The target was a glycosyltransferase family 2 protein from Bacteroidaceae.

Target sequence: MNTPLVSIIIPAYNATEYIEAMLDCIIGQTYKNIEVILINDGSTDDTLDKIQKYASLDSRIVVLDVPNGGVSHARNLGIKRAKEENLLFFFDSDDIVDAYAVEHCINYMASNHTPCGHLWV

Starting minibinder sequence: QKFKDYFFFIYIEFYPDGSIRSVTVVAMPDKLSGLYFPNALVFKSLKEMEEYAEKVDNPKVKEALKRQIDLLKEAAQ

Co-folded model of the target and the binder:
Amino acid sequence: MNTPLVSIIIPAYNATEYIEAMLDCIIGQTYKNIEVILINDGSTDDTLDKIQKYASLDSRIVVLDVPNGGVSHARNLGIKRAKEENLLFFFDSDDIVDAYAVEHCINYMASNHTPCGHLWV
Amino acid sequence: QKFKDYFFFIYIEFYPDGSIRSVTVVAMPDKLSGLYFPNALVFKSLKEMEEYAEKVDNPKVKEALKRQIDLLKEAAQ
């Protein structure tokens, strides 16, 4: 088992301005063994429409559409939905990450000597 | 605690000018750490990671890391 499954947990609330850029980063990751758990935390803009469109194009994306309960509650729901014994990555809906971010992090953890890894992009 | 059998790893992306692009915390079951990451140094608890964050010299890195840790602690409740 050389490539553990990674569960990426992303809460989204009224994130229409930045969620597409974030999701483009996630679906473009070089590390392919991922599930993406998007929690629509009761958005009042078109955030849900946008994340559902991405889910229709990438089968690794799971959408949870819930009443607004706050970011901590949404993260908790994502943690519960994640497959058991997965690595958990937590991204914000407005993060921008490099295409190698997950792969580099996994390789960094597998090969070395610090509990804190980094990448310059 | 929800994460009592988990280890943690910090991952930071920087822009070329050295400013922070993102700070991410990775949570992993301790048995996966031994299976996939036998040589990795990891934080063995949220408390250990929090203690590390308090000692970070760069104030922007410290602030970003503390924010991510606090969100994770809240989610674990």

All structures and binding changes here came from a model's prediction and rating of each variant's interface, and none was measured.

The first variant made E13->S, R21->M and A40->Y in the starting design, the initial template, and was predicted to diminish binding sharply. On the binder's first strand, E13 had touched target V97, D98 and L119, while R21 on the second had hydrogen-bonded to the backbone of target I96. Loop residue A40 had only grazed the target. The variant could not be placed reliably, and no single substitution could be blamed.

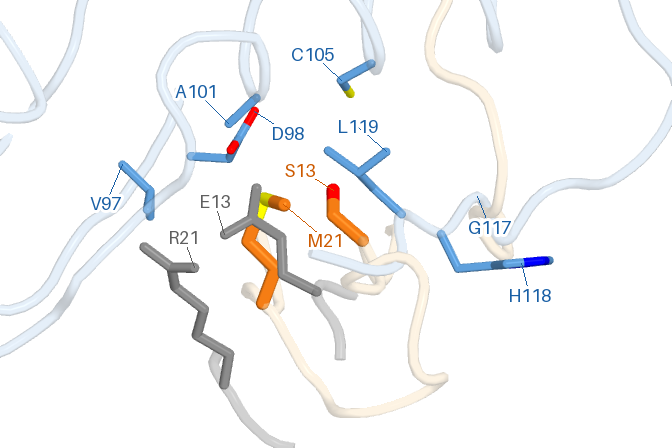
E13->S and R21->M are overlaid on the template's pose near target V97, D98 and L119, with old side chains gray, new ones orange and target residues blue. Here and below, any dashes link polar atoms that lie close in one sampled model; only those that persist from model to model count as bonds in the text.

F3->E, P16->V and Q77->E together were expected to give a much weaker binder. All lay in binder loops, with F3 against target I79, P16 against target V121 and Q77 hardly reaching target N76. A charge beside I79 may have spoiled a hydrophobic contact, but there was no dependable structure to check this against.

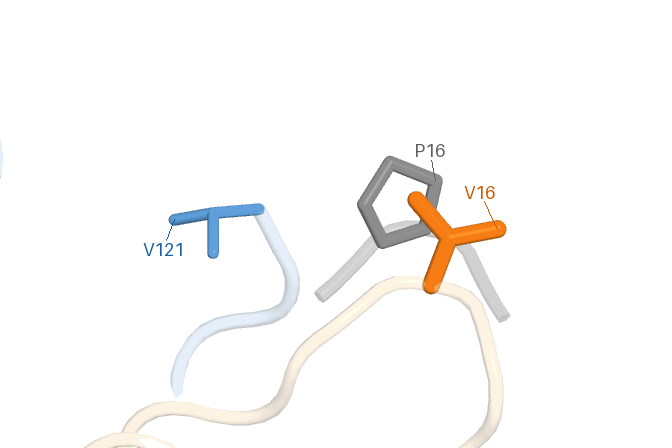
P16->V is shown beside target V121.

The single substitution F9->V was predicted to be very harmful. From the first strand, the phenylalanine had reached target C105, M109, P115, C116 and G117. Valine suits a strand but was probably too short to cover this largely nonpolar patch, although the variant's binding mode was left uncertain.

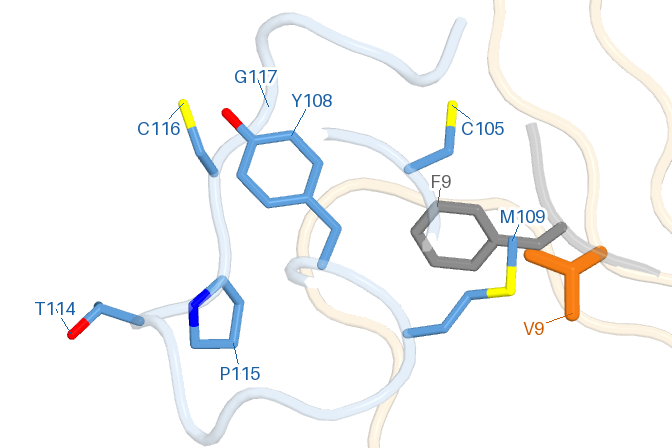
F9->V is shown among target C105, M109, P115 and their neighbors.

Q77->R, at the binder's C-terminus, was predicted to diminish binding greatly. The glutamine had only brushed target N76, and the model found no convincing placement for the variant. The contacts did not explain so large a loss.

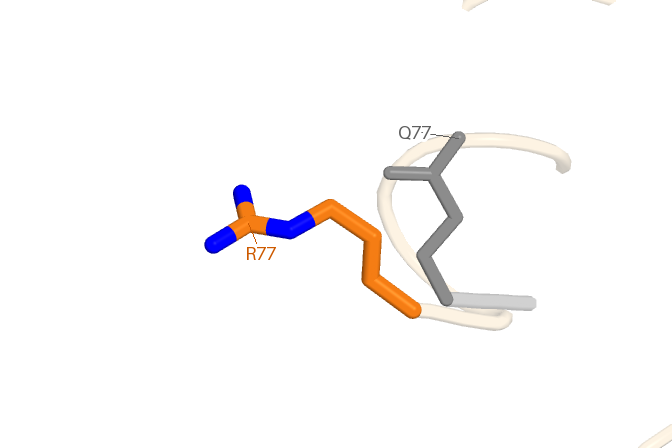
Q77->R is shown with no target residue near enough to draw.

L41->T was predicted to boost binding, and this variant became the template. In a binder loop, the leucine had rested against target H113 and T114. Threonine kept those contacts, reached target P115 and hydrogen-bonded to the backbone of H113. A small side chain with a hydroxyl may have suited the exposed backbone of this target loop better than a purely nonpolar one.

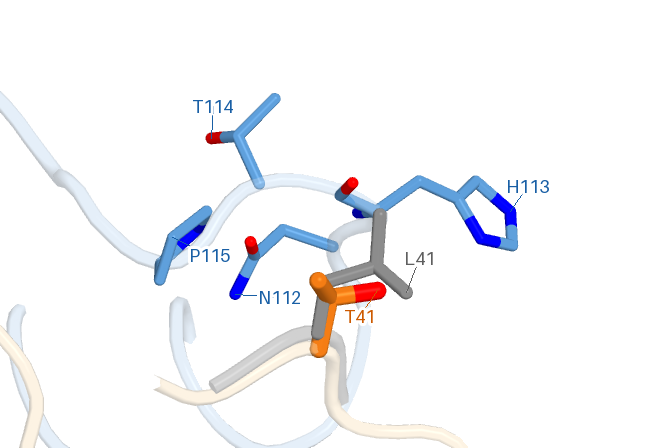
L41->T is shown along target N112, H113, T114 and P115.

On that template, E13->F was predicted to leave binding about the same and was not kept. The glutamate had touched target V97, D98 and L119 and hydrogen-bonded to the backbone of D98. Phenylalanine lay against target A101 and L119, while binder Y11 traded A101 for target Y108. The new hydrophobic packing may have roughly repaid the lost polar contact.

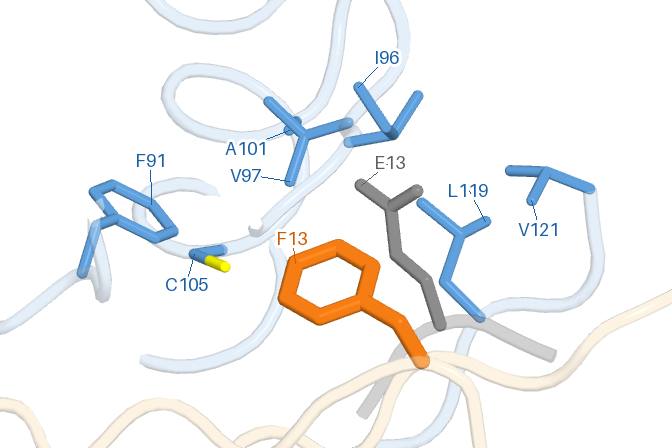
E13->F is shown with target V97, A101, L119 and nearby residues.

A variant with Y11->N, F14->I and Y36->D was expected to be a far weaker binder. On the first strand, Y11 had covered a patch including target A101, C105 and L119 and hydrogen-bonded to target H104, while F14 had met target H118 and W120. Y36, in the first helix, had touched target N2 and P4. Losing so much aromatic surface was a plausible cause, but no reliable complex emerged and the effects could not be separated.

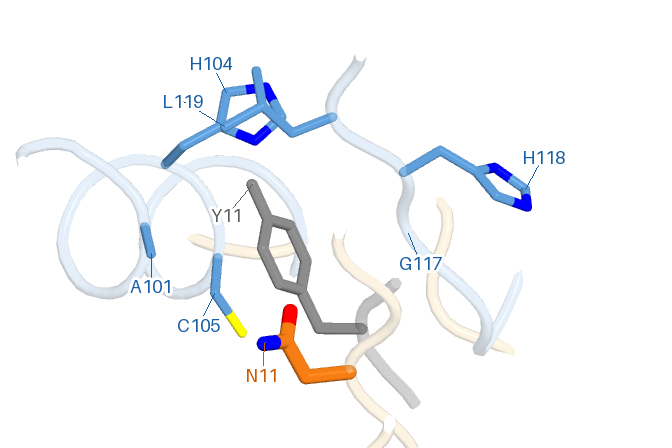
Y11->N is overlaid on the template's pose near target A101, H104, C105 and L119.

Y11->F, E13->F and V25->I were together predicted to be helpful, and all three joined T41 in the template. Without its hydroxyl, binder residue 11 lost the hydrogen bond to target H104 and lay against target Y108 and M109, still touching C105, G117 and L119. Binder F9 meanwhile withdrew from C105, Y108 and G117. Binder F13 met target A101 and L119, and I25 on the second strand gained a backbone hydrogen bond with target F90. Since E13->F alone had been neutral, the gain probably involved the repositioned ring at 11, better strand pairing at 25, or the substitutions acting in concert.

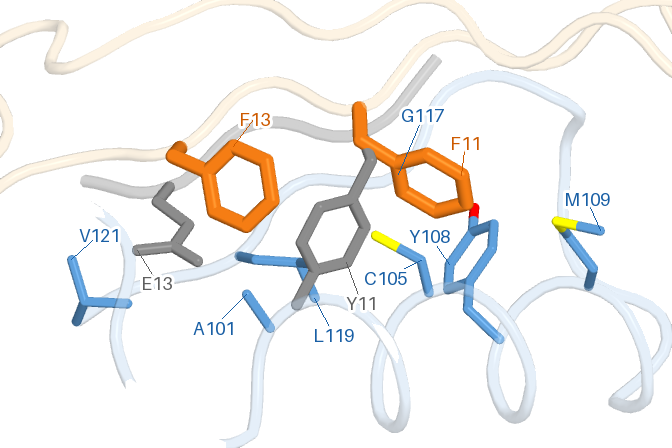
Y11->F and E13->F are shown against target A101, C105, Y108, M109 and L119.

The combination of F14->Y, L32->M and A75->I was predicted to be harmless but no improvement, so the template stood. Binder Y14 added a hydrogen bond to target H118. In the first helix, M32 settled against target E85, N86 and L87, which leucine had barely reached, and I75 in the third helix extended to target I79. Binder F11 and I12 lost contact with target L119 and H118, respectively, which may have offset these additions.

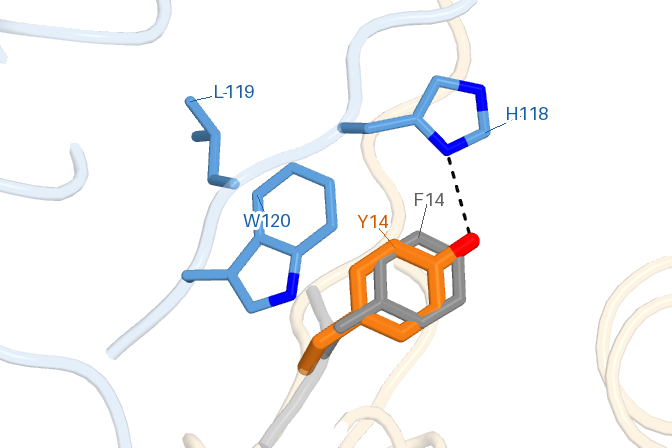
F14->Y is shown beside target H118, L119 and W120.

With T41->L, V42->R and K44->S, all in one loop, the design was expected to be a weaker binder. In this template T41 touched only target P115, and leucine went back to target H113 and T114. Binder residue 42 stayed at the fringe and 44 made no lasting contact in either form. Undoing the earlier helpful substitution was the likeliest cause, though the other two could have contributed.

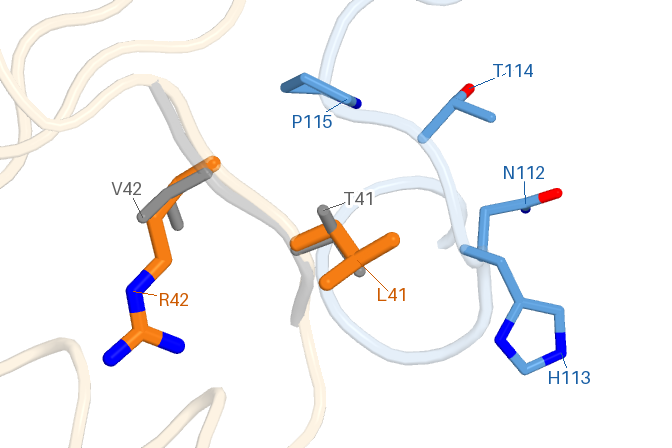
T41->L and V42->R are shown by target N112, H113, T114 and P115.

F3->Y, R21->H and T24->Y were jointly predicted to diminish binding. On the second strand, Y24 kept target F91, reached target V97 and hydrogen-bonded to target D95, but the neighboring backbone bond between binder I25 and target F90 disappeared. Binder Y3 held target I79 while losing L88 and F90, and H21 kept its bond to the backbone of target I96 but no longer packed against that residue. The losses around F90 may have outweighed what the larger side chain at 24 added.

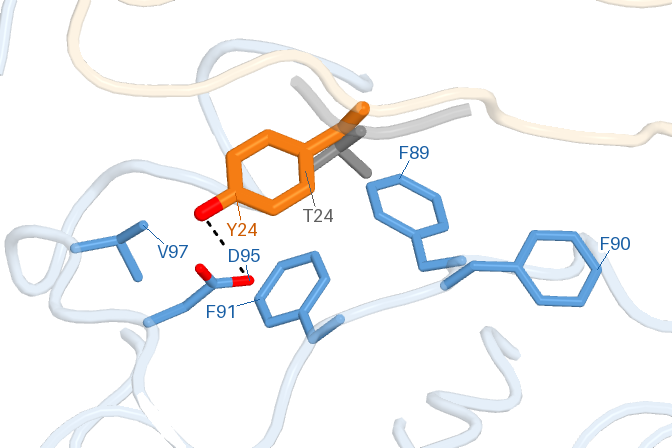
T24->Y is shown with target F89, F90, F91, D95 and V97.

The variant carrying V26->W, A27->Y and L71->D was predicted to be a much weaker binder. On the second strand, W26 kept target F89 and M109 and added C105, while Y27 stayed paired with target L88. On either side, however, binder I25 lost its backbone bond to target F90 and P29 lost target N86, suggesting that the bulky rings displaced the strand. In the third helix, D71 formed a salt bridge with target R75 in place of leucine's packing there and its backbone bond to target S72, an exchange that may also have been costly.

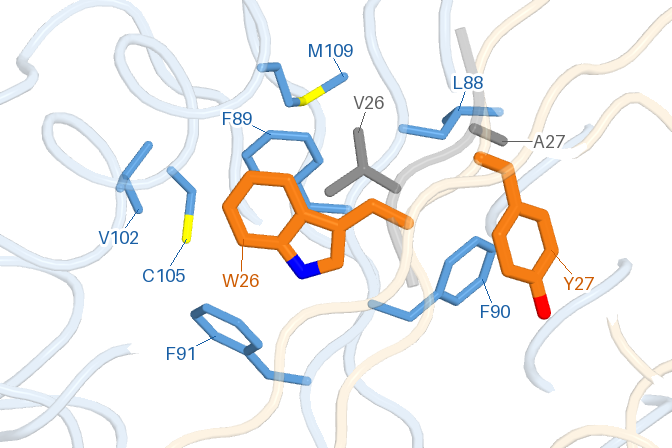
V26->W and A27->Y are shown near target L88, F89, F90, C105 and M109.

G18->A was predicted to make no real difference and was not carried forward. The glycine, in the loop between the binder's first two strands, had made no steady contact, whereas alanine touched target W120. The added methyl group was apparently tolerated but too small a contact to matter.

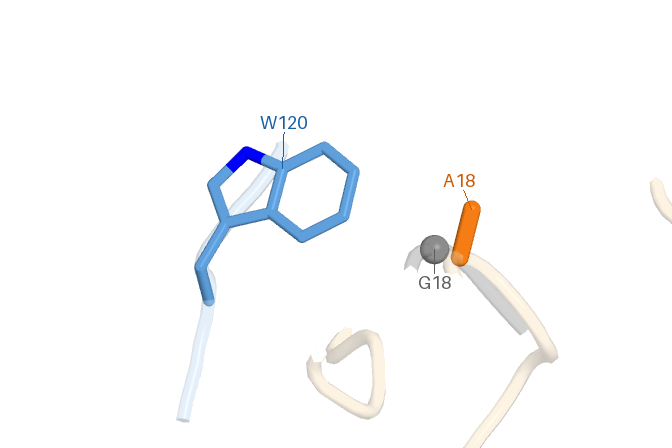
G18->A is shown next to target W120.

F11->D on its own was predicted to be severely harmful. The binder's ring had lain against target C105, Y108, M109, G117 and L119. Aspartate retained only C105 from that set and hydrogen-bonded to target H118, while binder I12 lost H118 and F37 lost target P4. The new bond probably could not compensate for removing the ring and putting a charge in a hydrophobic site.

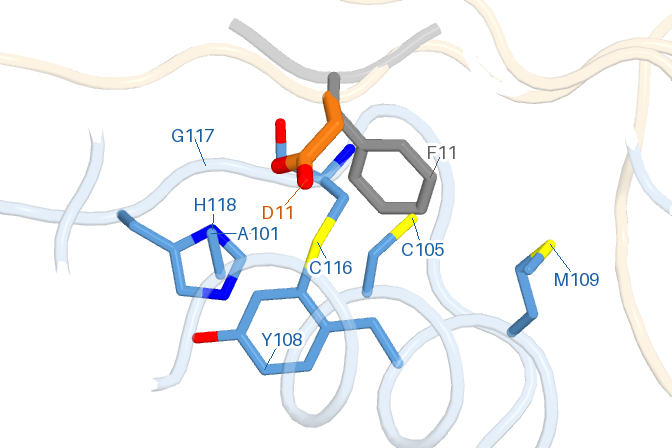
F11->D is shown among target C105, Y108, M109, G117 and H118.

Combining F11->D with R67->V and L72->Q was expected to give a far weaker binder than the template. In the third helix, R67 had no persistent target contact in this template and L72 had leaned on target F90. No trustworthy arrangement was found for the variant. Because F11->D alone had produced a large predicted loss, the result said little about the helix substitutions.

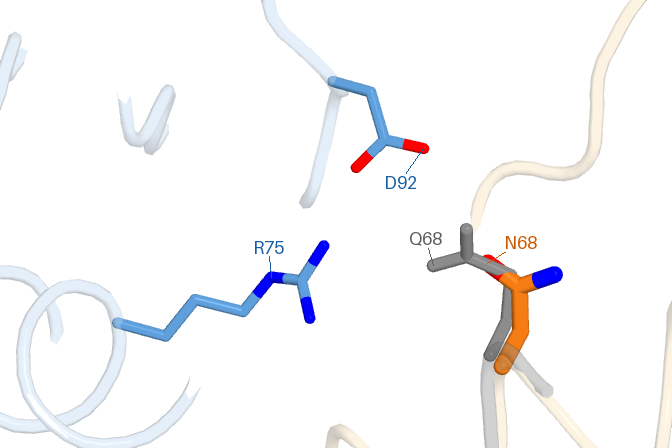
Q68->N is shown near target R75 and D92.



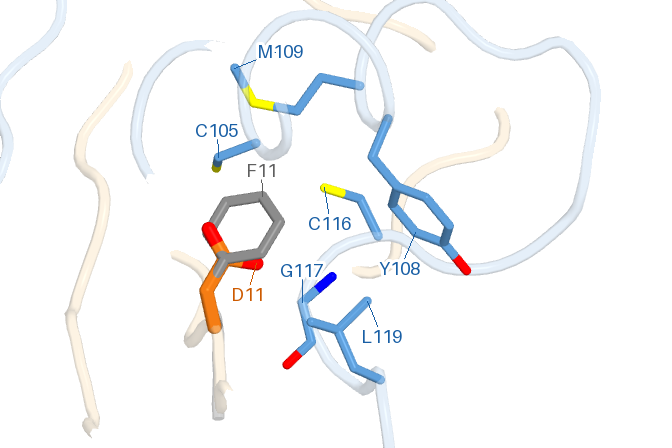
F11->D is shown with target C105, Y108, M109 and L119.

L71->K, L72->E and A75->E, all in the third helix, were predicted to diminish binding steeply. Binder K71 formed a salt bridge with target D92 and E75 formed one with target R75, but K71 also sat close to R75's like charge. Binder E72 hardly reached target F90, on which leucine had rested, and Q68 lost its hydrogen bond to R75. Charge pairs seemed a poor replacement for nonpolar packing on this helix face.

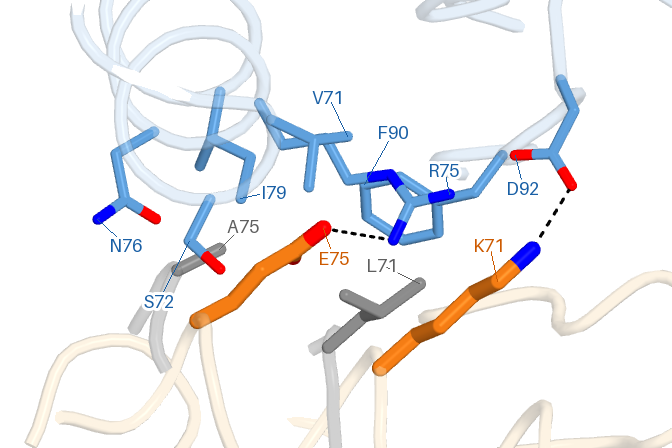
A75->E and L71->K are shown facing target S72, R75, F90 and D92.

I12->V was predicted to be harmless, with no gain to warrant a new template. Valine gave up the contact with target C116 but kept target H118 and the backbone hydrogen bonds to target G117 and L119. This first-strand position appeared to contribute mainly through strand pairing, which either beta-branched residue could support.

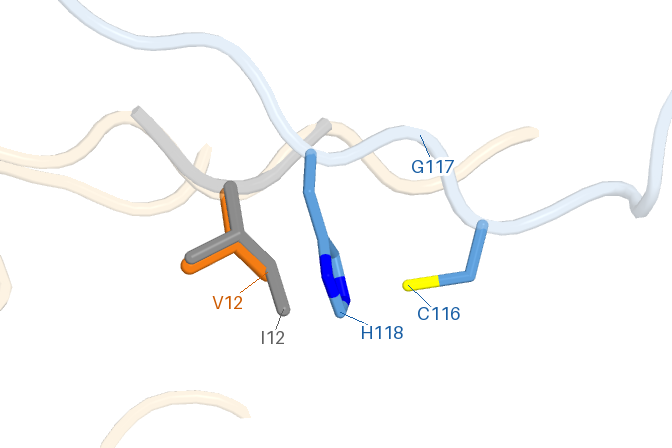
I12->V is shown alongside target C116, G117 and H118.

I25->F, F37->V and E74->Y together were expected to make a much weaker binder. In the template, I25 had paired with the backbone of target F90, E74 had hydrogen-bonded to target S72, and loop residue F37 had nestled among target P4, L87, I106, M109 and A110. Valine probably underfilled that hydrophobic pocket, but the variant's placement was uncertain and none of these substitutions was tried alone.

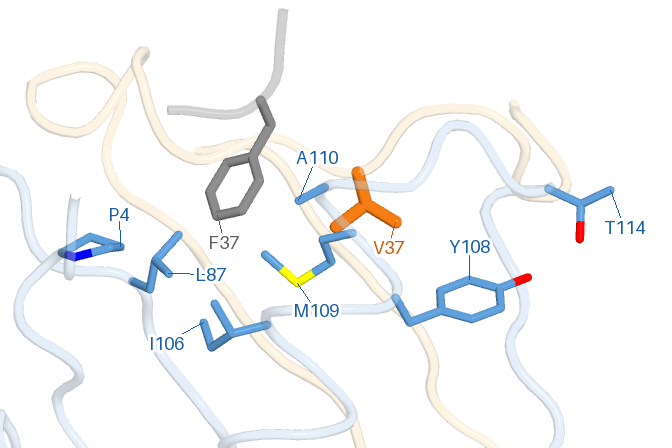
F37->V is overlaid on the template's pose among target P4, L87, I106, M109 and A110.

One further variant, made between the two F11->D variants, carried Q68->N and was predicted to leave binding about unchanged, so it was not kept. The shorter side chain in the binder's third helix lost the hydrogen bonds to target R75 and D92, which suggested that they were dispensable.

The best design overall carried Y11->F, E13->F, V25->I and L41->T. It was expected to be a far stronger binder than the starting design, and its interface was modelled with confidence.

Final sequence: QKFKDYFFFIFIFFYPDGSIRSVTIVAMPDKLSGLYFPNATVFKSLKEMEEYAEKVDNPKVKEALKRQIDLLKEAAQ

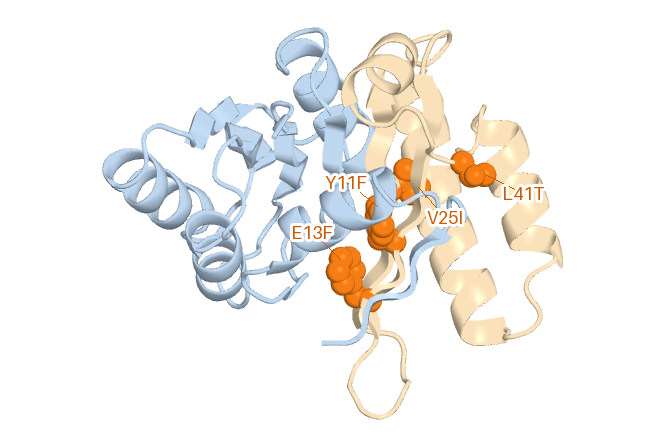
The whole final complex is shown with the target pale blue, the binder pale orange and the side chains that differ from the start as orange spheres.

The predictions favored a binder that paired backbones with the target, through binder residues 10, 12 and 14 along target P115 to V121, and binder residues 25 and 27 with target F90 and L88. They also favored large nonpolar side chains over the target surface around M109. The evidence was clearest for phenylalanine at binder positions 9 and 11, while support for F3, F14 and F37 came only from combined substitutions. Threonine was preferred to leucine at binder position 41. Position 12 accepted isoleucine or valine, 13 glutamate or phenylalanine, 18 glycine or alanine, and 68 glutamine or asparagine.

The predictions argued against valine at binder position 9, aspartate at 11 and, for unexplained reasons, arginine at 77. Less certainly, they disfavored bulky rings at 24 to 27 and charges in place of the leucines at 71 and 72. Added side-chain hydrogen bonds and salt bridges brought no predicted benefit when hydrophobic packing or strand pairing was lost with them.